Mutating a minibinder against pyrimidine dimer DNA glycosylase

The starting design is a helical minibinder of 76 residues that lays its first helix along a largely helical face of pyrimidine dimer DNA glycosylase from an unclassified Caudoviricetes phage. All structures and outcomes here are computed rather than measured.

Target: MTRINVVPASDLSQKELGGEWKELPRTFTLIKARVAKGQLPCDIKAPSEYVLGKGHVMFFFTRVKYLVDRYTELCNEMLNRGYKPNLEMFNDIIDDVESCIPLAWWGDYTPTASAIEMNVQRMIDNGTR

Starting binder: MSPEELRIYFAVISQYFSVLRMIENNEDPEEAMRLLEILLKALNFISADDPEEEARINYYKRKITEHLEALRKRSQ

In silico complex, binder last:
Amino acid sequence: MTRINVVPASDLSQKELGGEWKELPRTFTLIKARVAKGQLPCDIKAPSEYVLGKGHVMFFFTRVKYLVDRYTELCNEMLNRGYKPNLEMFNDIIDDVESCIPLAWWGDYTPTASAIEMNVQRMIDNGTR
Amino acid sequence: MSPEELRIYFAVISQYFSVLRMIENNEDPEEAMRLLEILLKALNFISADDPEEEARINYYKRKITEHLEALRKRSQ
Repeated sequence: MTRINVVPASDLSQKELGGEWKELPRTFTLIKARVAKGQLPCDIKAPSEYVLGKGHVMFFFTRVKYLVDRYTELCNEMLNRGYKPNLEMFNDIIDDVESCIPLAWWGDYTPTASAIEMNVQRMIDNGTR
Repeated sequence: MSPEELRIYFAVISQYFSVLRMIENNEDPEEAMRLLEILLKALNFISADDPEEEARINYYKRKITEHLEALRKRSQ
């Protein structure tokens, strides 16, 4: 199961949506822990592009703006499907980002065609598509 | 909050973070002010169902107002 997808949340299967929605908060916790240790964005040794193996989550450690937007998109898709997103969890994550994660980590990301194709192929290979 | 109001809430919070990045990078303070005013108005369309929701909505209204005041002082 891919931990962080880059296809639209509306394209996710129910299993993929639930999995990513459940796992994405952990990425914020990992970033917060790195910040608490005094690390800076330049200390993060991550791939230069979206990958599915080693460095998959670390690629996003300096792209907190993307992660906030992604989590928001997942919550909106939950609403679209008639589910009730956990508002308390959303607010806790946003509080942590605002109070604990310096703006230098708030990078953005626009998925490339290559990243999207890679993500879709993994879903096919996993049998969730 | 109703599902529609939650969509507004999520959109406001996401865009609020985008505007904070603009302010920190000193990109376009007049555009940042316009966006913040839009977000503040959008929060006025949300009716809280309980005190916790009301406190969260009021918290962001206050934060947005503080940023607007700071930006307005810089433009004087």

On binder helix 1, Leu6, Tyr9, Phe10, Ile13, Phe17 and Leu20 cover a hydrophobic strip running from target Leu79 and Leu87, past Phe90 and Ile94, to Trp106. From helix 3, Arg56 forms a salt bridge with target Asp95. Mutations are always in the binder, and each round builds on the working design, the best so far.

Round 1 changes leucine 6 to isoleucine, where the leucine rests against target Leu79 and Leu87. All told, the variant is predicted to bind far more weakly. It has no reliable placement, so I can only suspect that branching near the backbone fits poorly here.

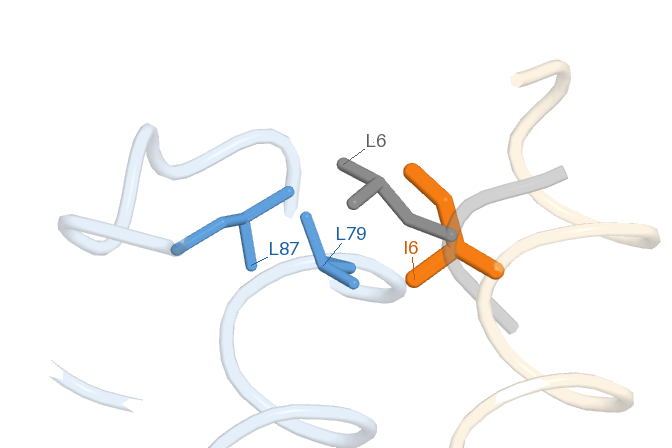
Leucine 6 (gray) to isoleucine (orange), with target Leu79 and Leu87 (blue). Dashes in these pictures mark polar contacts in a single prediction; the text goes by what most predictions agree on, which may be fewer bonds.

Round 2 changes methionine 33 to isoleucine on helix 2, with no lasting target contact. The model says the interface is about as good as before. The isoleucine also stays clear of the target, probably explaining the indifference, and is not kept.

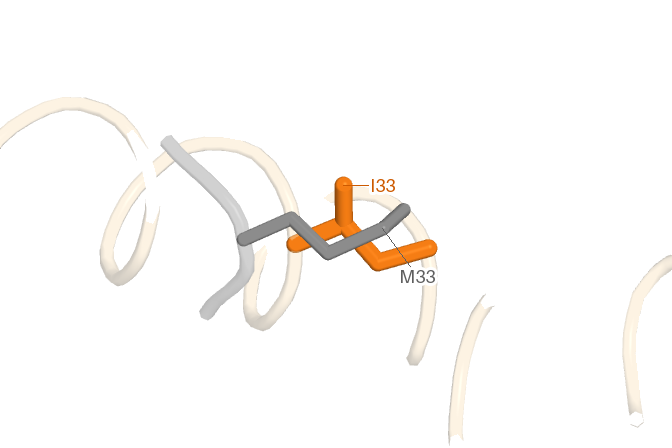
Methionine 33 to isoleucine, with no target residue close enough to draw.

Round 3 combines proline 3 to leucine, phenylalanine 10 to isoleucine and serine 14 to proline. Pro3 grazes target Leu79, Phe10 nestles among target residues including Thr72, Cys75, Leu79 and Phe90, and Ser14 hydrogen bonds to target Asp69. The predicted outcome is a much less stable complex, with no dependable pose. Losing the ring or putting proline inside a helix could each be responsible.

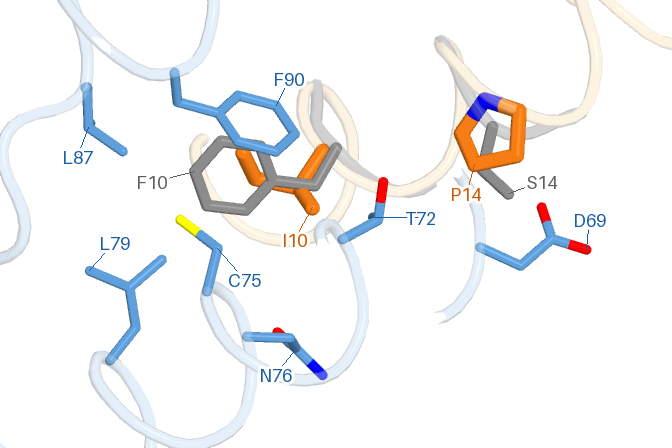
Phenylalanine 10 to isoleucine and serine 14 to proline, near target Asp69, Thr72 and Phe90.

Round 4 changes phenylalanine 17 to leucine. The ring lies against target Ile94, Val97, Glu98 and Trp106. Predicted binding is far weaker, and the binder cannot be placed with confidence. Leucine is still hydrophobic, so the ring's size and shape seem to matter.

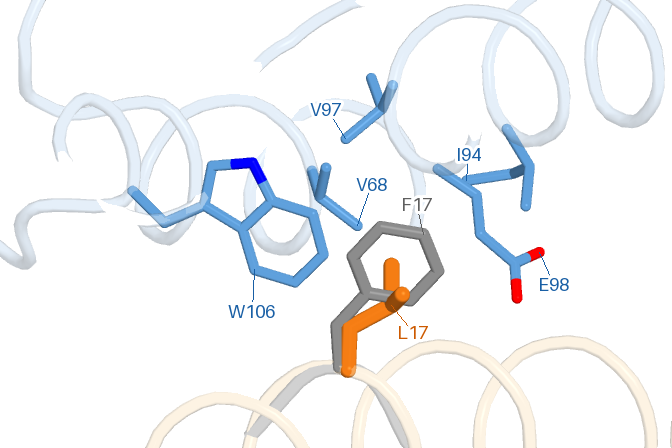
Phenylalanine 17 to leucine, laid onto the earlier pose beside target Ile94, Val97 and Trp106.

Round 5 changes tyrosine 60 to arginine on helix 3, where the tyrosine only skims target Ile94, Asp95 and Glu98. The model says this greatly strengthens the interface. Arg60 forms salt bridges with both acids, and binder Arg56 gains a hydrogen bond to target Asn91. Positive charge suits this acidic patch, though removing an awkward ring may matter as much. Arg60 enters the working design.

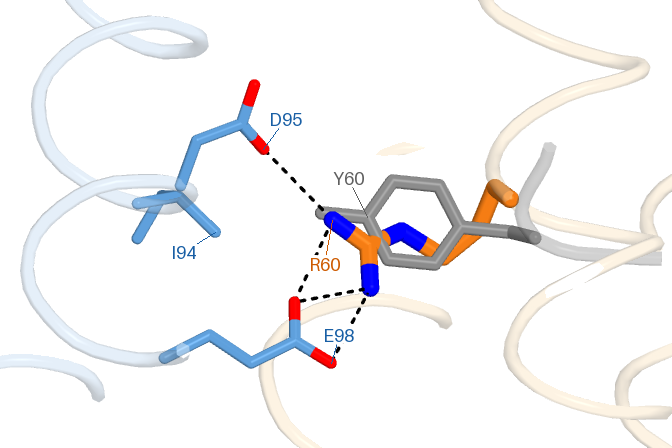
Tyrosine 60 to arginine, with target Ile94, Asp95 and Glu98.

Round 6 combines serine 14 to proline, arginine 56 to tyrosine and arginine 60 to tyrosine. The serine bonds to target Asp69, while the arginines between them engage target Asn91, Asp95 and Glu98. The modelled complex is strongly destabilized. Tyr56 hydrogen bonds to target Asp92, but the arginines' salt bridges are gone. Undoing the previous gain probably hurts, and proline may also disturb helix 1.

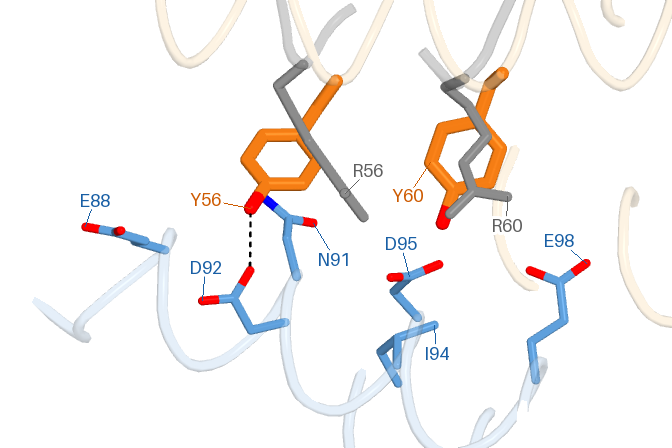
Arginines 56 and 60 to tyrosine, with target Asn91, Asp92, Asp95 and Glu98.

Round 7 changes serine 14 to isoleucine, replacing the hydroxyl that bonds to target Asp69. Overall, the variant is expected to bind about the same. Isoleucine leans on target Asp69 and Thr72, perhaps compensating for the hydrogen bond. The working design keeps serine.

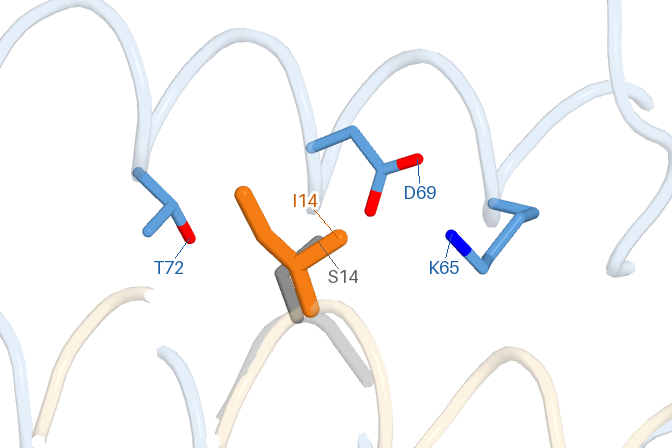
Serine 14 to isoleucine, with target Lys65, Asp69 and Thr72.

Round 8 combines phenylalanine 17 to methionine, arginine 56 to histidine and lysine 63 to glutamate. Phe17 sits by target Ile94 and Trp106, Arg56 pairs with target Asp95, and Lys63 brushes target Glu98. The model finds a far weaker interface. The binder adopts a different pose, with Met17 on target Ile124 and His56 at target Glu117. Losing the ring while becoming more negative beside an acidic patch plausibly disfavors the original site.

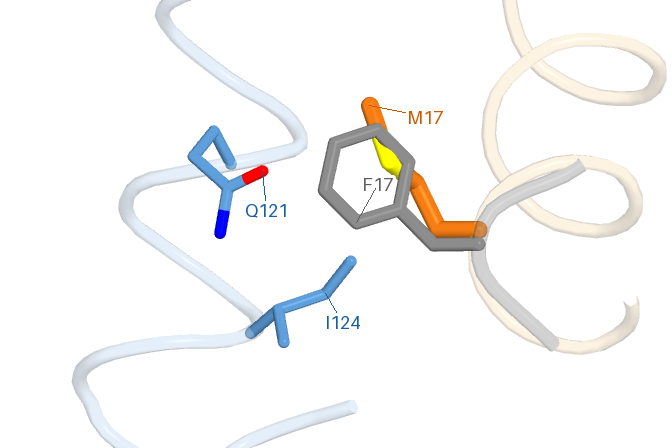
Phenylalanine 17 to methionine, with the old binder laid onto the new pose near target Gln121 and Ile124.

Round 9 changes leucine 20 to isoleucine, at a contact with target Trp106. The computed stability is essentially unchanged. Isoleucine reaches both target Leu103 and Trp106, suggesting that either shape fits, and leucine stays.

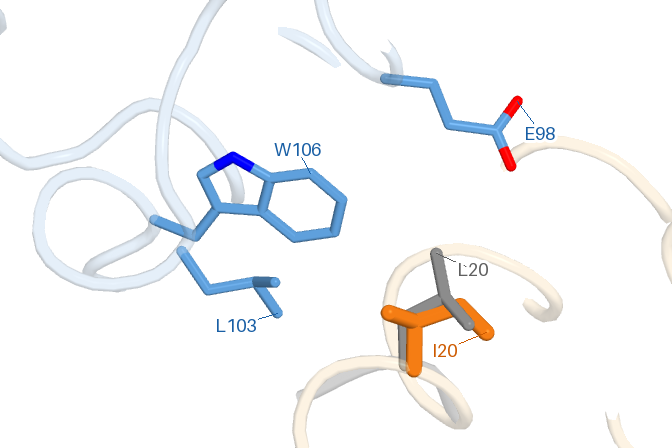
Leucine 20 to isoleucine, with target Glu98, Leu103 and Trp106.

Round 10 changes tyrosine 9 to tryptophan. The tyrosine touches target Leu87 and Phe90 and hydrogen bonds to target Asn91. On balance, predicted binding is weaker. Tryptophan holds on to Asn91 but leaves the hydrophobic pair, which may be the cost in this background.

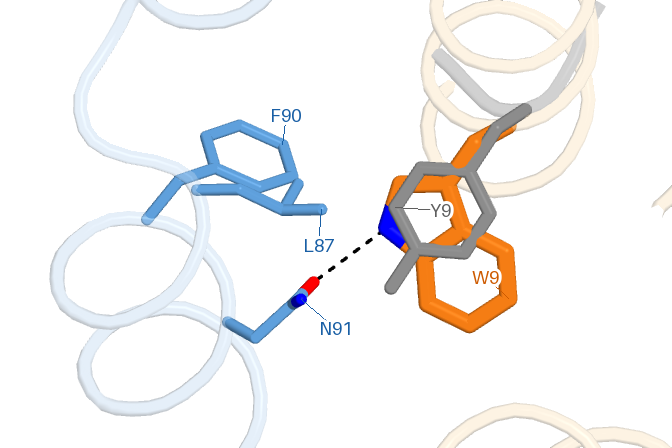
Tyrosine 9 to tryptophan, with target Leu87, Phe90 and Asn91.

Round 11 changes tyrosine 59 to phenylalanine on helix 3, where the ring hardly reaches target Asp95. The model says the interface is left intact. Phenylalanine is equally peripheral, so the hydroxyl appears dispensable, but the mutation is not adopted.

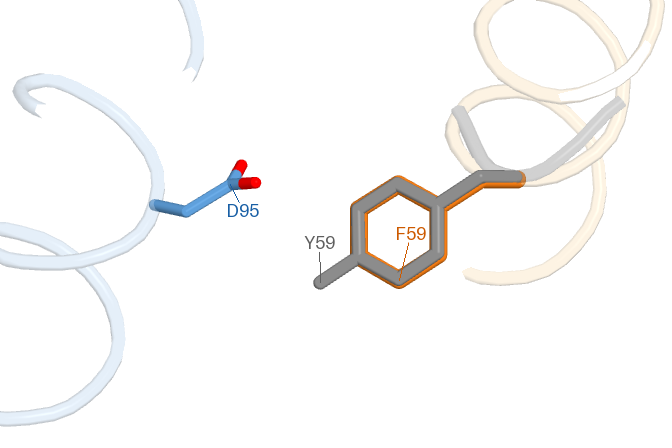
Tyrosine 59 to phenylalanine, with target Asp95.

Round 12 changes proline 3 to isoleucine at the start of helix 1, in glancing contact with target Leu79. The predicted complex is about as stable as before. Isoleucine makes the same marginal contact, probably too little to matter, and proline stays.

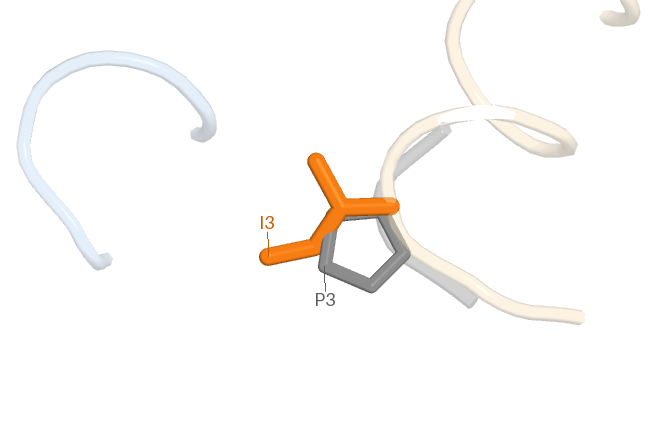
Proline 3 to isoleucine, with no target residue close enough to draw.

Round 13 changes arginine 60 to isoleucine, replacing the partner of target Asp95 and Glu98. All told, the variant is predicted to bind no differently. Ile60 makes no persistent contact, but binder Lys63 now forms a salt bridge with target Glu98. Either the lysine compensates, or much of the earlier gain came from removing tyrosine. The working design keeps arginine.

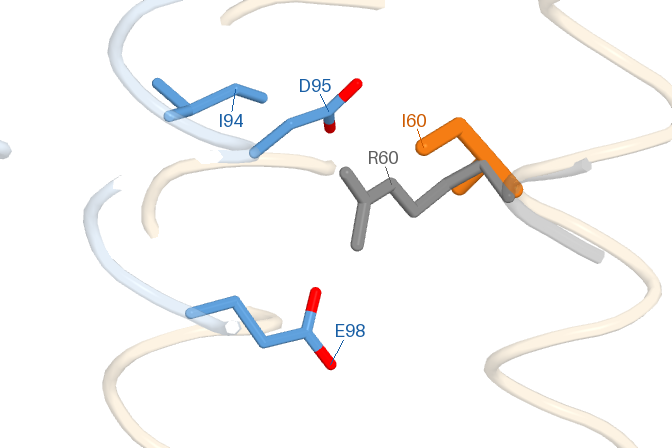
Arginine 60 to isoleucine, with target Ile94, Asp95 and Glu98.

Round 14 changes phenylalanine 17 to glycine, within the site lined by target Val68, Ile94, Val97 and Trp106. In the model, the interface weakens greatly. Glycine only grazes target Lys65 and Trp106, presumably leaving the site unfilled, and it may loosen the helix too.

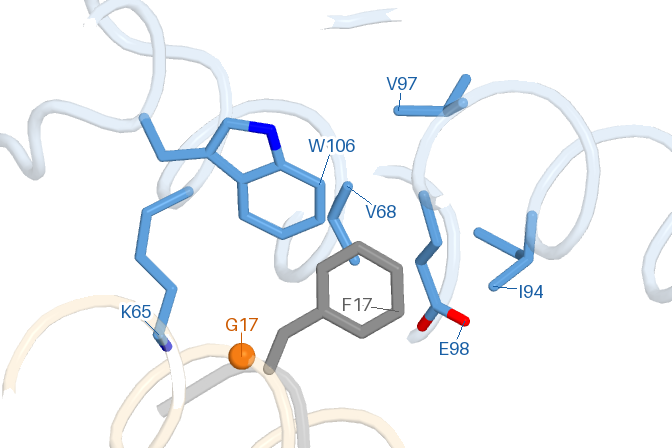
Phenylalanine 17 to glycine, with target Val68, Ile94, Val97 and Trp106.

Round 15 combines serine 14 to threonine, glutamate 24 to tyrosine and arginine 56 to tyrosine. The old residues meet target Asp69, Leu103, and the Asn91 and Asp95 pair, respectively. The predicted outcome is a complex of similar stability. Thr14 touches target Thr72, Tyr24 covers target Leu103 and Ala104, and Tyr56 lies along target Leu87, Glu88 and Asn91. New packing may offset the lost polar bonds. None is carried forward.

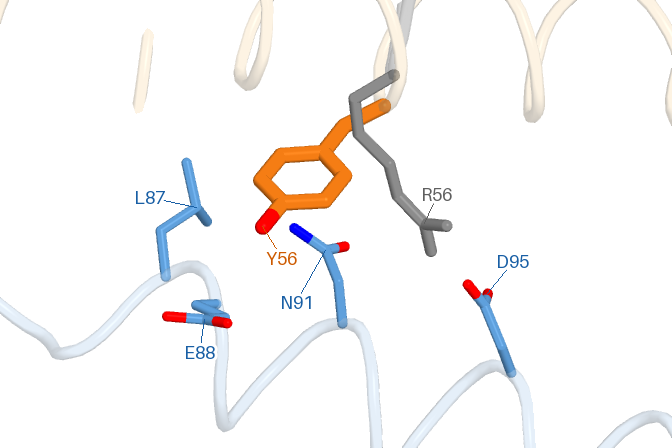
Arginine 56 to tyrosine, with target Leu87, Glu88, Asn91 and Asp95.

Round 16 combines tyrosine 9 to tryptophan, serine 14 to isoleucine and arginine 21 to valine. Tyr9 contacts target Leu87, Phe90 and Asn91, and Ser14 bonds to target Asp69. Arg21 lies against target Lys65 and Trp106, hydrogen bonding to the latter's backbone. This variant is predicted to bind more strongly and becomes the working design.

Trp9 rests on and bonds to target Asn91, Ile14 meets target Thr72, and Val21 scarcely reaches target Trp106. Binder Arg56 adds a salt bridge to target Asp92. Alone, the tryptophan was unfavorable and the isoleucine neutral. Removing a positive charge beside target Lys65 might help, but valine is not tested alone, so the gain belongs to the combination.

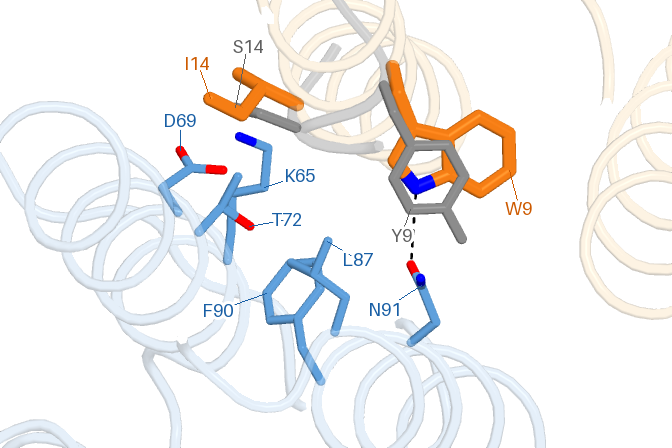
Tyrosine 9 to tryptophan and serine 14 to isoleucine, with target Asp69, Thr72, Phe90 and Asn91.

Round 17 combines leucine 6 to phenylalanine, phenylalanine 10 to alanine and phenylalanine 17 to isoleucine. Leu6 touches target Leu87, while the rings occupy the sites around target Cys75 and Ile94. The model says the interface is far weaker. Phe6 takes over much of the surface Ala10 vacates, but Ile17 misses target Ile94 and Glu98. One new ring apparently cannot make up for the two removed.

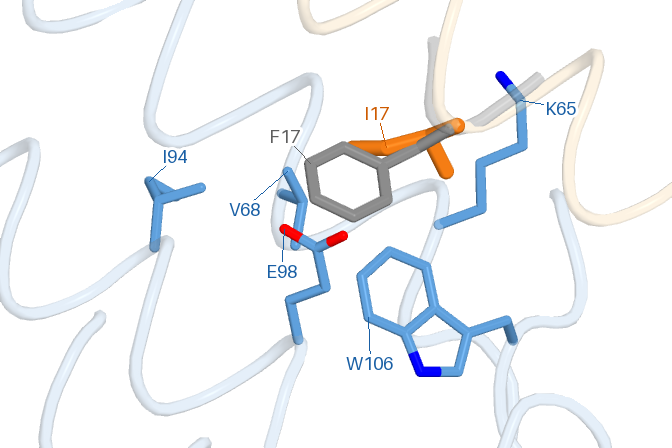
Phenylalanine 17 to isoleucine, with target Val68, Ile94, Glu98 and Trp106.

Round 18 combines serine 18 to aspartate, glutamate 24 to tyrosine and lysine 73 to arginine. Ser18 hydrogen bonds to target Lys65, Glu24 touches target Leu103, and binder Lys73 has no regular partner on the target. The computed stability is about the same. Asp18 forms a salt bridge with target Lys65 but also approaches target Asp69 and Asp108, so attraction and repulsion may cancel. Tyr24 adds contact with target Ala104, and Arg73 remains uninvolved. The working design stands.

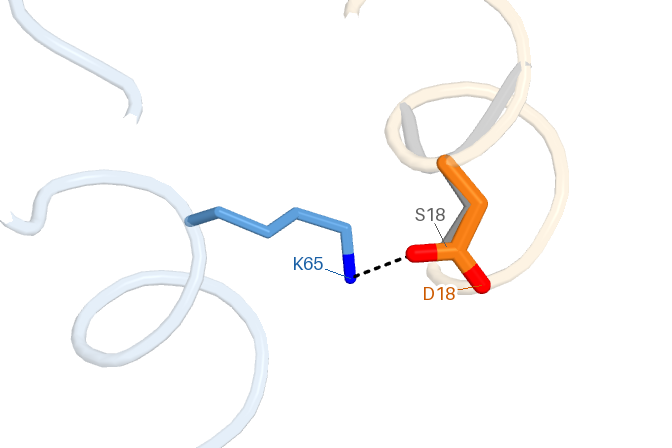
Serine 18 to aspartate, with target Lys65.

Round 19 combines tyrosine 16 to arginine, glutamate 52 to valine and arginine 60 to asparagine. Tyr16 rests on and hydrogen bonds to target Glu98, Glu52 sits near the like charge of target Glu88, and Arg60 bridges target Asp95 and Glu98. Taken together, the mutations weaken predicted binding. Arg16 pairs with Glu98 and Val52 removes the repulsion, but Asn60 loses touch with the target. The lost tyrosine packing and Arg60 bridges may outweigh those gains, though their shares cannot be separated.

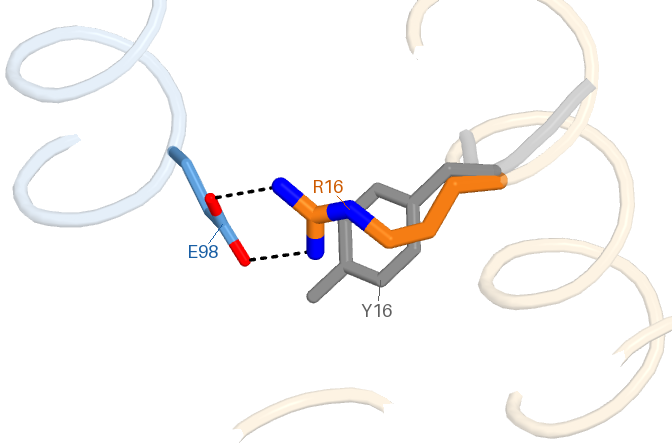
Tyrosine 16 to arginine, with target Glu98.

The best design overall comes from round 16, carrying tyrosine 9 to tryptophan, serine 14 to isoleucine, arginine 21 to valine and tyrosine 60 to arginine. Its interface is confidently modelled and predicted to be far better than the starting one.

Final binder: MSPEELRIWFAVIIQYFSVLVMIENNEDPEEAMRLLEILLKALNFISADDPEEEARINYRKRKITEHLEALRKRSQ

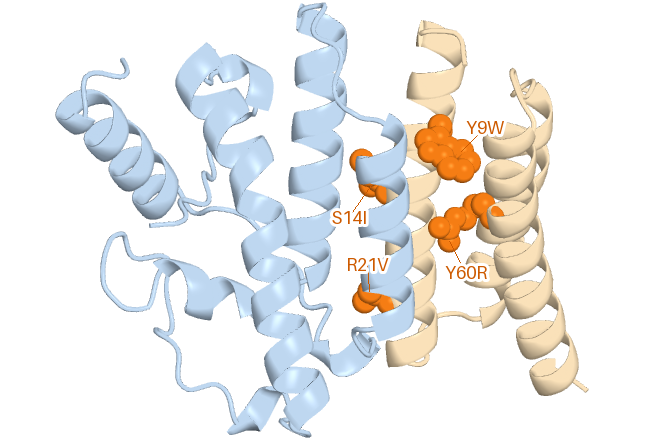
The final complex, with the target pale blue, the binder pale orange and the mutated side chains as orange spheres.

For this target, the predictions favor a helix that lays phenylalanines at binder positions 10 and 17 into the hydrophobic strip. The case for Phe17 is direct, since leucine and glycine each fare far worse, while Phe10 is changed only alongside other residues. Position 6 prefers leucine to isoleucine, and Trp9, Ile14 and Val21 are favored as a set. Facing target Asp92, Asp95 and Glu98, binder Tyr16 and arginines at 56 and 60 make good partners, although each arginine can be replaced in some settings.

The predictions argue against shrinking the phenylalanines or putting tyrosine at 60 and, less directly, against proline at 14 or added negative charge opposite the acidic patch. Binder positions 3, 20, 33 and 59 accept the single hydrophobic substitutions tried, with no predicted gain.